The binder covered a surface of the sporulation protein YabP, from the Terrabacteria group, made up of two strand segments and neighbouring loops, where hydrophobic side chains lie among charged and polar ones.

Target sequence: MGDDMDKVKEVDNGFNHGITLVERKNIVISGVKKIESFDSEEFLMETTLGYLVIKGNELEIIKLDTYQGNVSIKGKIDSMVYLDSNNKKDNDNSLLNKLFK

The starting design was a 79-residue minibinder with three helices: GLSDAEIDAIVDKQVRFQKSAIEVARRRAAAGDPDAPDPSNFPFSAGEEALRSAMPGVSPEDAERILAEHRRRERELLQ

Predicted complex (target, then binder):
Amino acid sequence: MGDDMDKVKEVDNGFNHGITLVERKNIVISGVKKIESFDSEEFLMETTLGYLVIKGNELEIIKLDTYQGNVSIKGKIDSMVYLDSNNKKDNDNSLLNKLFK
Amino acid sequence: GLSDAEIDAIVDKQVRFQKSAIEVARRRAAAGDPDAPDPSNFPFSAGEEALRSAMPGVSPEDAERILAEHRRRERELLQ
């Protein structure tokens, strides 16, 4: 391995997506590629693993880490939902069927 | 050292991330939202520590080149 730019440690956290939620008040999302929309009740962002919607109350960005794509948000967190852009490939997921019955 | 093209690629990725947040704030302001945040006051965490965490093998000279170019393009975003 002769290149220190080895994909910017491709297995390191540069583009790894994760969510850390503390006391339902602080959330840090890593691996964020773009912020598509936000206001005090909803954030929509594109992550390396898909689009993510965070809903809550009094949501506010407290830090944007530009080199790692980390977003820190405070507020009351209600939900975190991935928009499954490839969900049409799965035949009626059995878990989803159970949830809707 | 990093080539000019590699510097550009690094900075372009960071600026796209920042630009996406700024564009949302501007869309809200254009729609008349009085609570739209001021993009010039976004709490962007930029600079040396964030760069070192993301790219620990970058020389001090190249780090200064990246930071300088990032700051220049960031000013353009906020105008």
């Amino acid at each position: 391995m002769g290149d220190d730019m080895d994909k910017v440690k491709e297995v390191d956290n540069g583009f790894n997506h994760g969510i850390t939620l503390v006391e339902r008040k602080n959330i840090v999302i890593s691996g964020v590629k773009k912020i598509e929309s936000f206001d005090s009740e909803e954030f929509l962002m594109e992550t390396t693993l898909g689009y993510l919607v965070i809903k809550g109350n009094e949501l506010e960005i407290i830090k944007l880490d530009t080199y790692q794509g980390n977003v820190s948000i405070k507020g009351k967190i209600d939900s975190m939902v991935y928009l499954d852009s490839n969900n049409k490939k799965d035949n009626d997921n059995s878990l989803l069927n159970k949830l809707f019955k | 050292g990093l080539s000019d093209a590699e510097i550009d690629a690094i900075v372009d990725k960071q600026v796209r991330f920042q630009k996406s947040a700024i564009e949302v704030a501007r869309r809200r302001a254009a729609a008349g939202d009085p609570d739209a945040p001021d993009p010039s006051n976004f709490p962007f965490s930029a600079g040396e520590e964030a760069l070192r965490s993301a790219m620990p093998g970058v020389s001090p000279e190249d780090a200064e080149r990246i930071l300088a170019e990032h700051r220049r393009r960031e000013r353009e975003l906020l105008q």

All structures and binding effects described here were predicted by computation, and none was measured.

## Mutant 1: K13Y, A21F

Together, K13Y and A21F in helix 1 were predicted to be beneficial relative to the starting design. Ala21 had only grazed the target's Ile35, Phe38 and Leu64, whereas Phe21 packed against these and Ile61, plausibly filling a hydrophobic gap. Tyr13 rested on target Lys33, where Lys13 had held no lasting contact. Neither mutation could be credited separately, and both were carried forward.

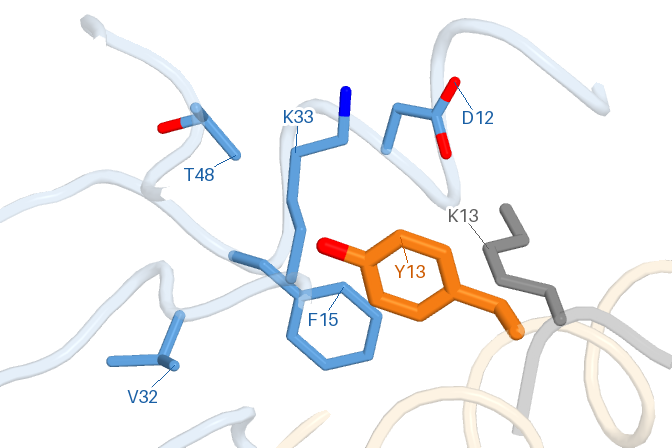
K13Y, with the old side chain in gray, the new one in orange and target residues, including Phe15, Val32 and Lys33, in blue. The close-ups each come from a single predicted structure, whose polar contacts are dashed; the text follows the consensus of the predictions, so the two can differ.

## Mutant 2: V24D

V24D in helix 1 was predicted to be strongly deleterious compared with the best design so far. Val24 had lain against the target's Ser37 and Phe38, and the mutant could not be placed reliably on the target. Burying a carboxylate beside an aromatic ring was probably costly. Val24 stayed.

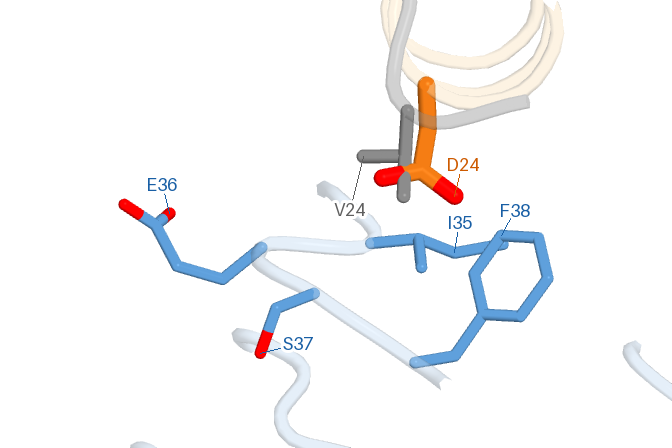
V24D beside target Ile35, Glu36, Ser37 and Phe38.

## Mutant 3: Q14A, F17L, F21L

The helix 1 combination of Q14A, F17L and F21L was predicted to be beneficial. Ala14 preserved packing on target Thr66 and Tyr67, and Leu21 reached the same hydrophobic residues as Phe21. Leu17 touched target Lys34 and Ile35, a narrower patch than that of Phe17, which had extended to Val32, Leu64 and Val71. Smaller side chains may have let the binder settle more comfortably, as its Phe42 also regained target Phe38. All three mutations were kept.

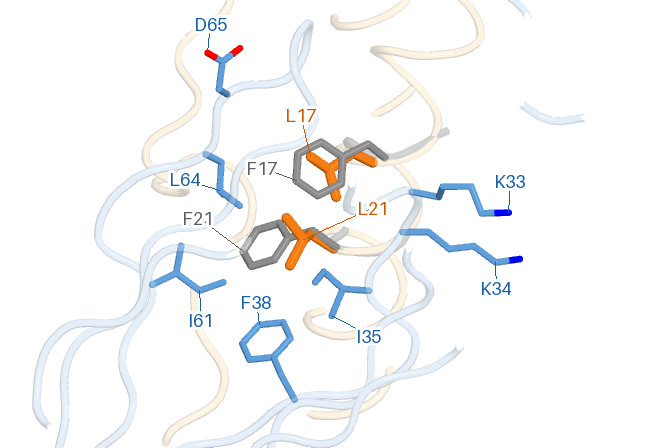
F17L and F21L near target Lys34, Ile35, Phe38 and Leu64, with the old binder laid onto the new pose.

## Mutant 4: I10V, S20E, P56E

A strongly deleterious effect was predicted for I10V and S20E in helix 1 with the loop mutation P56E. No dependable bound arrangement emerged. Ile10 and Pro56 had lacked stable target contacts, while Ser20 had sat against target Lys34 and hydrogen-bonded to the backbone of Ile35. That made the larger, charged Glu20 the likeliest cause, though it was not isolated. The set was dropped.

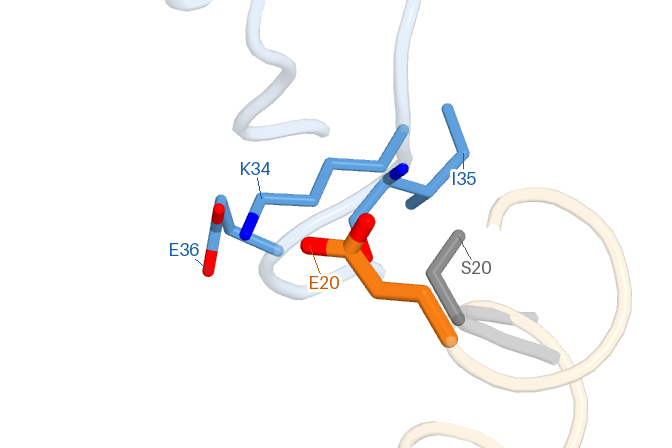
S20E near target Lys34, Ile35 and Glu36, with the mutant laid onto the earlier pose.

## Mutant 5: F44I

F44I, in the loop after helix 1, was predicted to be neutral. Phe44 had covered target Leu64 and Thr66, while Ile44 reached only Leu64, and binder Ser45 lost its backbone hydrogen bond to Thr66. A branched hydrophobic side chain appeared to be an adequate substitute, but with no clear gain, Phe44 remained.

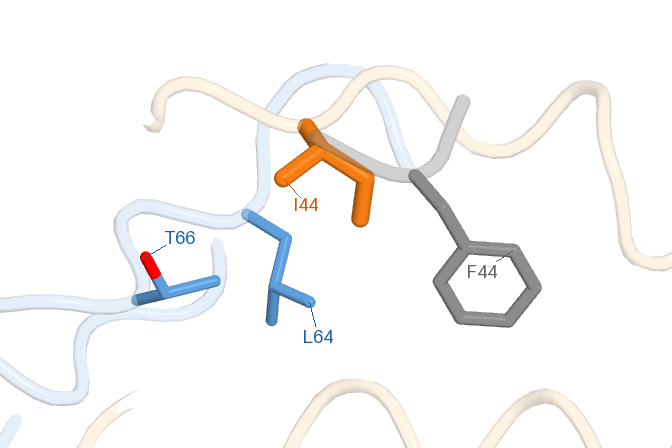
F44I next to target Leu64 and Thr66.

## Mutant 6: L17I, A50Q, M55L

Combining L17I, A50Q and M55L was predicted to be deleterious. Position 17 traded target Lys34 and Ile35 for Val32, Leu64 and Gly69. Gln50 in helix 2 reached target Asp65, and loop position 55 still had no steady partner. The binder's Leu21 and Phe42 both lost target Leu64, which may have outweighed the new contacts. None of the mutations was kept.

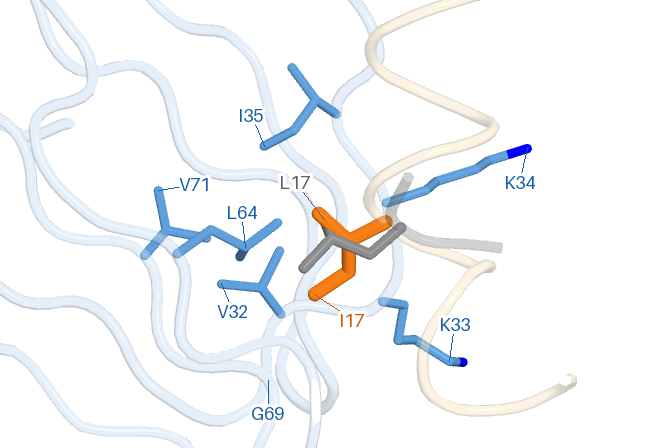
L17I among target Val32, Lys34, Ile35, Leu64 and Gly69.

## Mutant 7: F44N

The loop mutation F44N was predicted to be deleterious and was set aside. Like isoleucine, asparagine kept target Leu64 and lost Thr66, so that loss alone could not explain the outcome. The likelier problem was that a polar amide makes a poor partner for leucine.

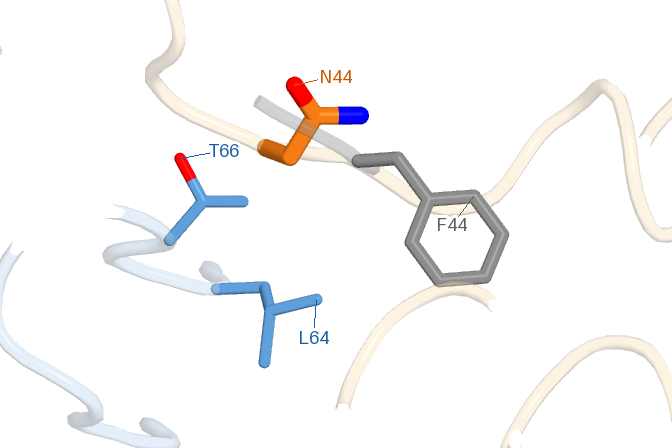
F44N alongside target Leu64 and Thr66.

## Mutant 8: S20L

On its own, S20L was predicted to be strongly deleterious, and it left no credible model of the complex. Leucine cannot reproduce the serine hydroxyl's hydrogen bond to the backbone of target Ile35, and it probably crowded the strand. The same reasoning fitted glutamate in mutant 4. Ser20 was retained.

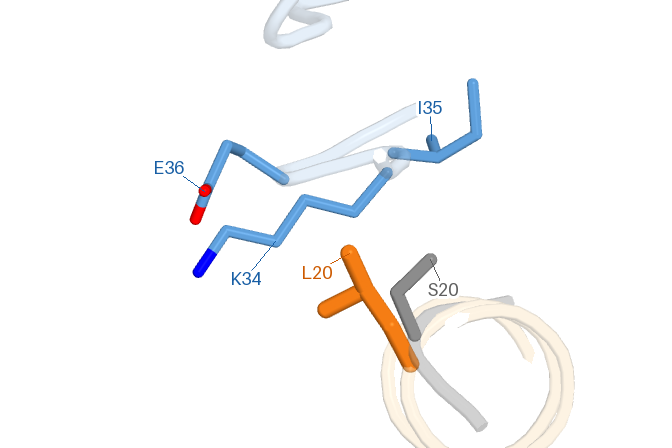
S20L near target Lys34, Ile35 and Glu36, with the mutant superimposed on the earlier pose.

## Mutant 9: A14D

For A14D in helix 1, the predicted effect was deleterious. Ala14 had packed against target Thr66 and Tyr67. Aspartate added a hydrogen bond to Thr66 but gave up Tyr67, and the bond apparently did not repay the lost packing and the partial burial of a charge. Ala14 stayed.

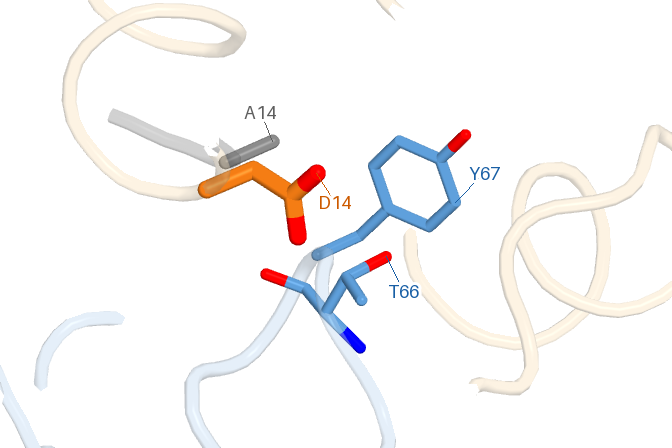
A14D beside target Thr66 and Tyr67.

## Mutant 10: S20A, P43V

The pair S20A and P43V was predicted to be strongly deleterious and was discarded. Ala20 lacked the hydroxyl that had bonded to target Ile35. In the binder's loop, Pro43 had lain along target Ile61, Ile62 and Lys63 and made a backbone hydrogen bond with Leu64, but Val43 held no stable contact. The binder shifted, and its Ser45 also lost backbone pairing with Leu64. Either mutation could have driven this.

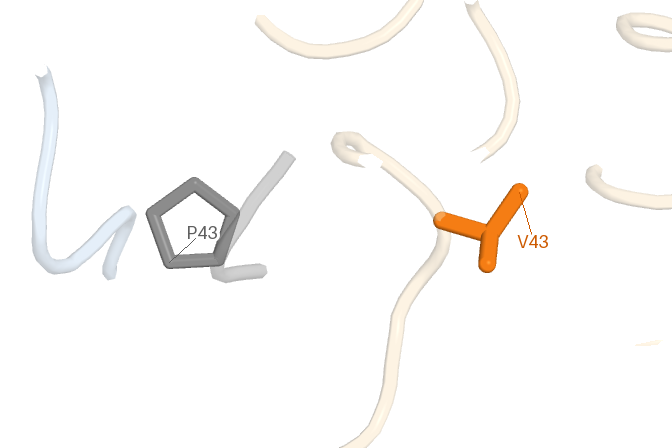
P43V, with the old binder laid onto the new pose and no target residue near enough to draw.

## Mutant 11: L17W, S45T

L17W with S45T was predicted to be deleterious. Trp17 kept target Lys34 and spread to Leu64, Asp65, Thr66 and Gly69, while Thr45 in the loop added hydrogen bonds to target Leu64 and Asp65. However, binder positions 17 and 20 both stopped packing on target Ile35, and the backbone bond from position 45 to Thr66 disappeared. The bulky indole may have disturbed the seating of helix 1. Neither mutation was adopted.

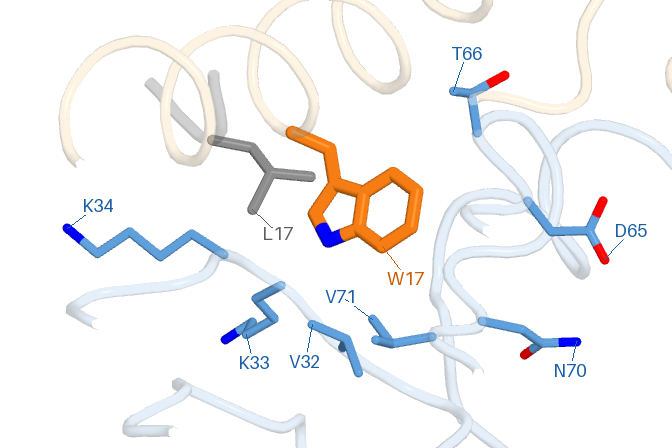
L17W among target Val32, Lys34, Asp65 and Thr66.

## Mutant 12: A46H

A46H, in the loop before helix 2, was predicted to be beneficial. Ala46 had scarcely reached target Thr66 and Tyr67, whereas His46 packed against Tyr67 and hydrogen-bonded to it through the binder's backbone. Enclosing the tyrosine more fully seemed to outweigh the loss of the bond between binder Ser45 and target Thr66. This mutant became the best design so far.

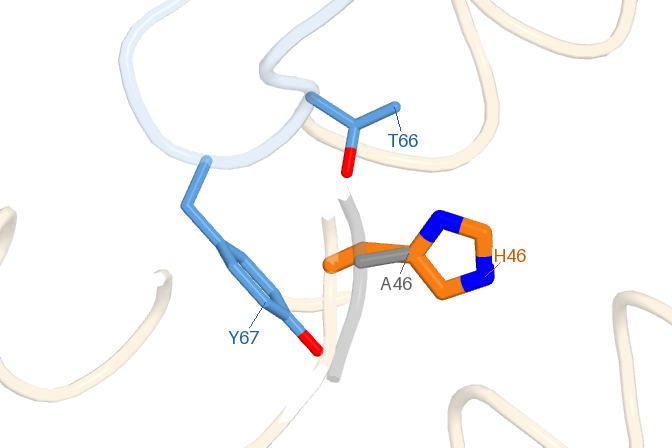
A46H near target Thr66 and Tyr67, with the old binder overlaid on the new pose.

## Mutant 13: H70F

In helix 3, H70F was predicted to be strongly deleterious. His70 had both packed against target Tyr67 and hydrogen-bonded to it, while Phe70 only brushed Thr66 and Tyr67. Binder Ser53 also lost its hydrogen bond to target Gln68. The site appeared to need the imidazole's polar nitrogen as well as a ring, and His70 was kept.

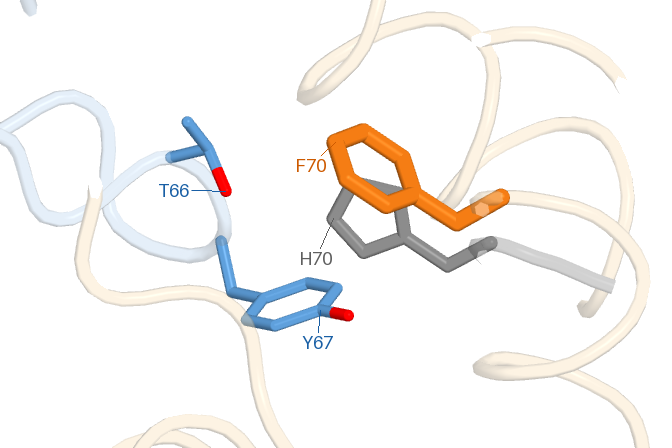
H70F next to target Thr66 and Tyr67.

## Mutant 14: A14D

Repeated with His46 present, A14D was again predicted to be deleterious. This time Asp14 made only glancing contact with target Thr66 and none with Tyr67, and binder His46 lost its backbone bond to Tyr67. Both results suggested that this spot suited a methyl group better than a carboxylate. Ala14 remained.

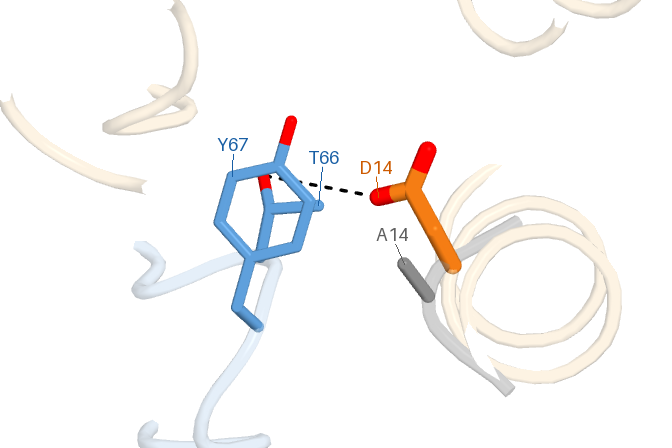
A14D shown with target Thr66 and Tyr67.

## Mutant 15: L51Y, G57R

The mutant carrying L51Y in helix 2 and G57R in the following loop was predicted to be deleterious. Tyr51 packed on target Tyr67 as leucine had, and Arg57 came up against target Lys7, which glycine had hardly touched. Like charges may have repelled there, or the larger Tyr51 may have disturbed binder His46, whose backbone bond to Tyr67 was lost. Both mutations were dropped.

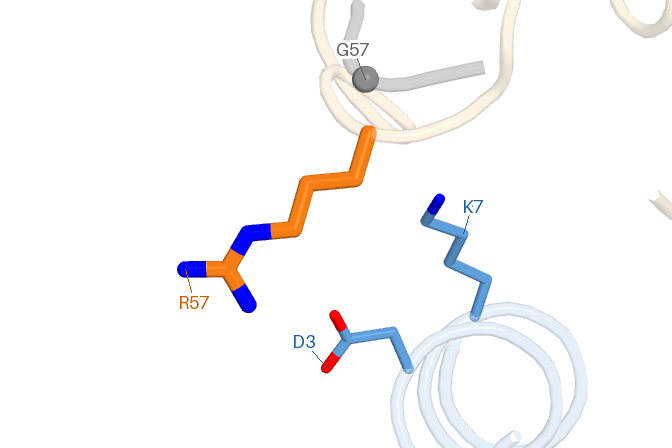
G57R near target Asp3 and Lys7.

## Mutant 16: Y13R, S20L, P43N

Y13R, S20L and P43N were jointly predicted to be strongly deleterious and were not kept. Tyr13 had by now been lying on target Val11, Gly14 and Phe15, while Arg13 merely skimmed Asn13 and Phe15. The hydrogen bonds from position 20 to target Ile35 and from position 43 to target Leu64 vanished, and binder Phe44 left Leu64 and Thr66. Given mutant 8, S20L alone could have accounted for the outcome.

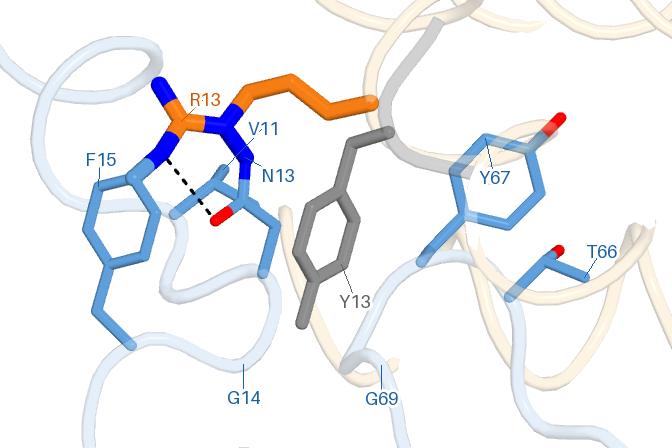
Y13R among target Val11, Asn13, Gly14 and Phe15.

## Mutant 17: L2K

Near the binder's N-terminus, L2K was predicted to be neutral. Leu2 had only grazed target Val8, and Lys2 found no regular partner, consistent with a position outside the main interface. Leu2 was left in place.

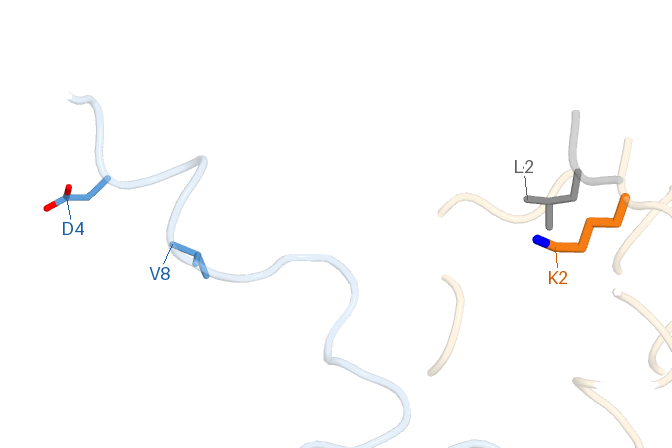
L2K near target Asp4 and Val8.

## Mutant 18: Y13K

Y13K, which restored the starting residue, was predicted to be beneficial and was kept. Lys13 gave up the tyrosine's packing on target Val11, Gly14 and Phe15 and formed nothing lasting in return, so the contacts did not explain the gain. The result hinted that A21F had supplied the benefit in mutant 1, although the surrounding sequence had since changed.

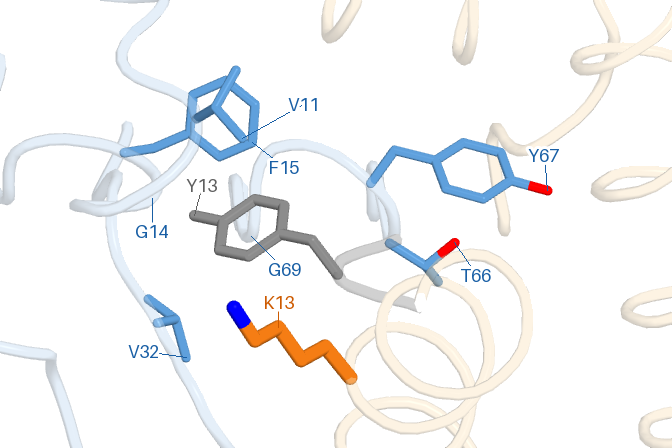
Y13K with target Val11, Gly14, Phe15 and Val32.

## The best design and what the target favored

Mutant 18 was the best design overall: GLSDAEIDAIVDKAVRLQKSLIEVARRRAAAGDPDAPDPSNFPFSHGEEALRSAMPGVSPEDAERILAEHRRRERELLQ

It differed from the start by Q14A, F17L, A21L and A46H. It was predicted to be a far better binder, and its interface was modelled with confidence.

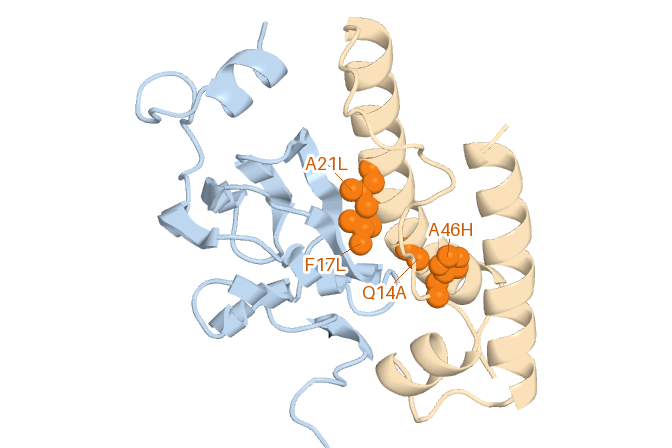
The whole final complex, with the target in pale blue, the binder in pale orange and side chains that differ from the start as orange spheres.

Along the target strand from Lys34 to Asp39, the predictions favored a closely seated helix. This meant a small hydrogen-bonding serine at binder position 20, hydrophobic side chains such as leucine at 21 and valine at 24, and leucine at 17, although position 17 was only changed alongside others. Binder Arg27 and Arg28 bonded to the strand's backbone but were never varied.

At target Leu64, the favored designs paired backbones through binder Pro43 and Ser45 and placed a hydrophobic residue, phenylalanine or isoleucine, at 44. They surrounded target Tyr67 with the binder's small Ala14, nonpolar Leu51, His46 and the hydrogen-bonding His70.

The predictions argued against aspartate at binder positions 14 and 24, bulk at 20, a polar amide at 44 and phenylalanine at 70. Replacing Pro43 also looked risky, though it was never tested apart from a change at Ser20. Binder positions 2 and 13 needed no steady target contact, and extra contacts alone did not ensure better predicted binding, particularly when they came at the expense of those with target Ile35, Leu64 or Tyr67.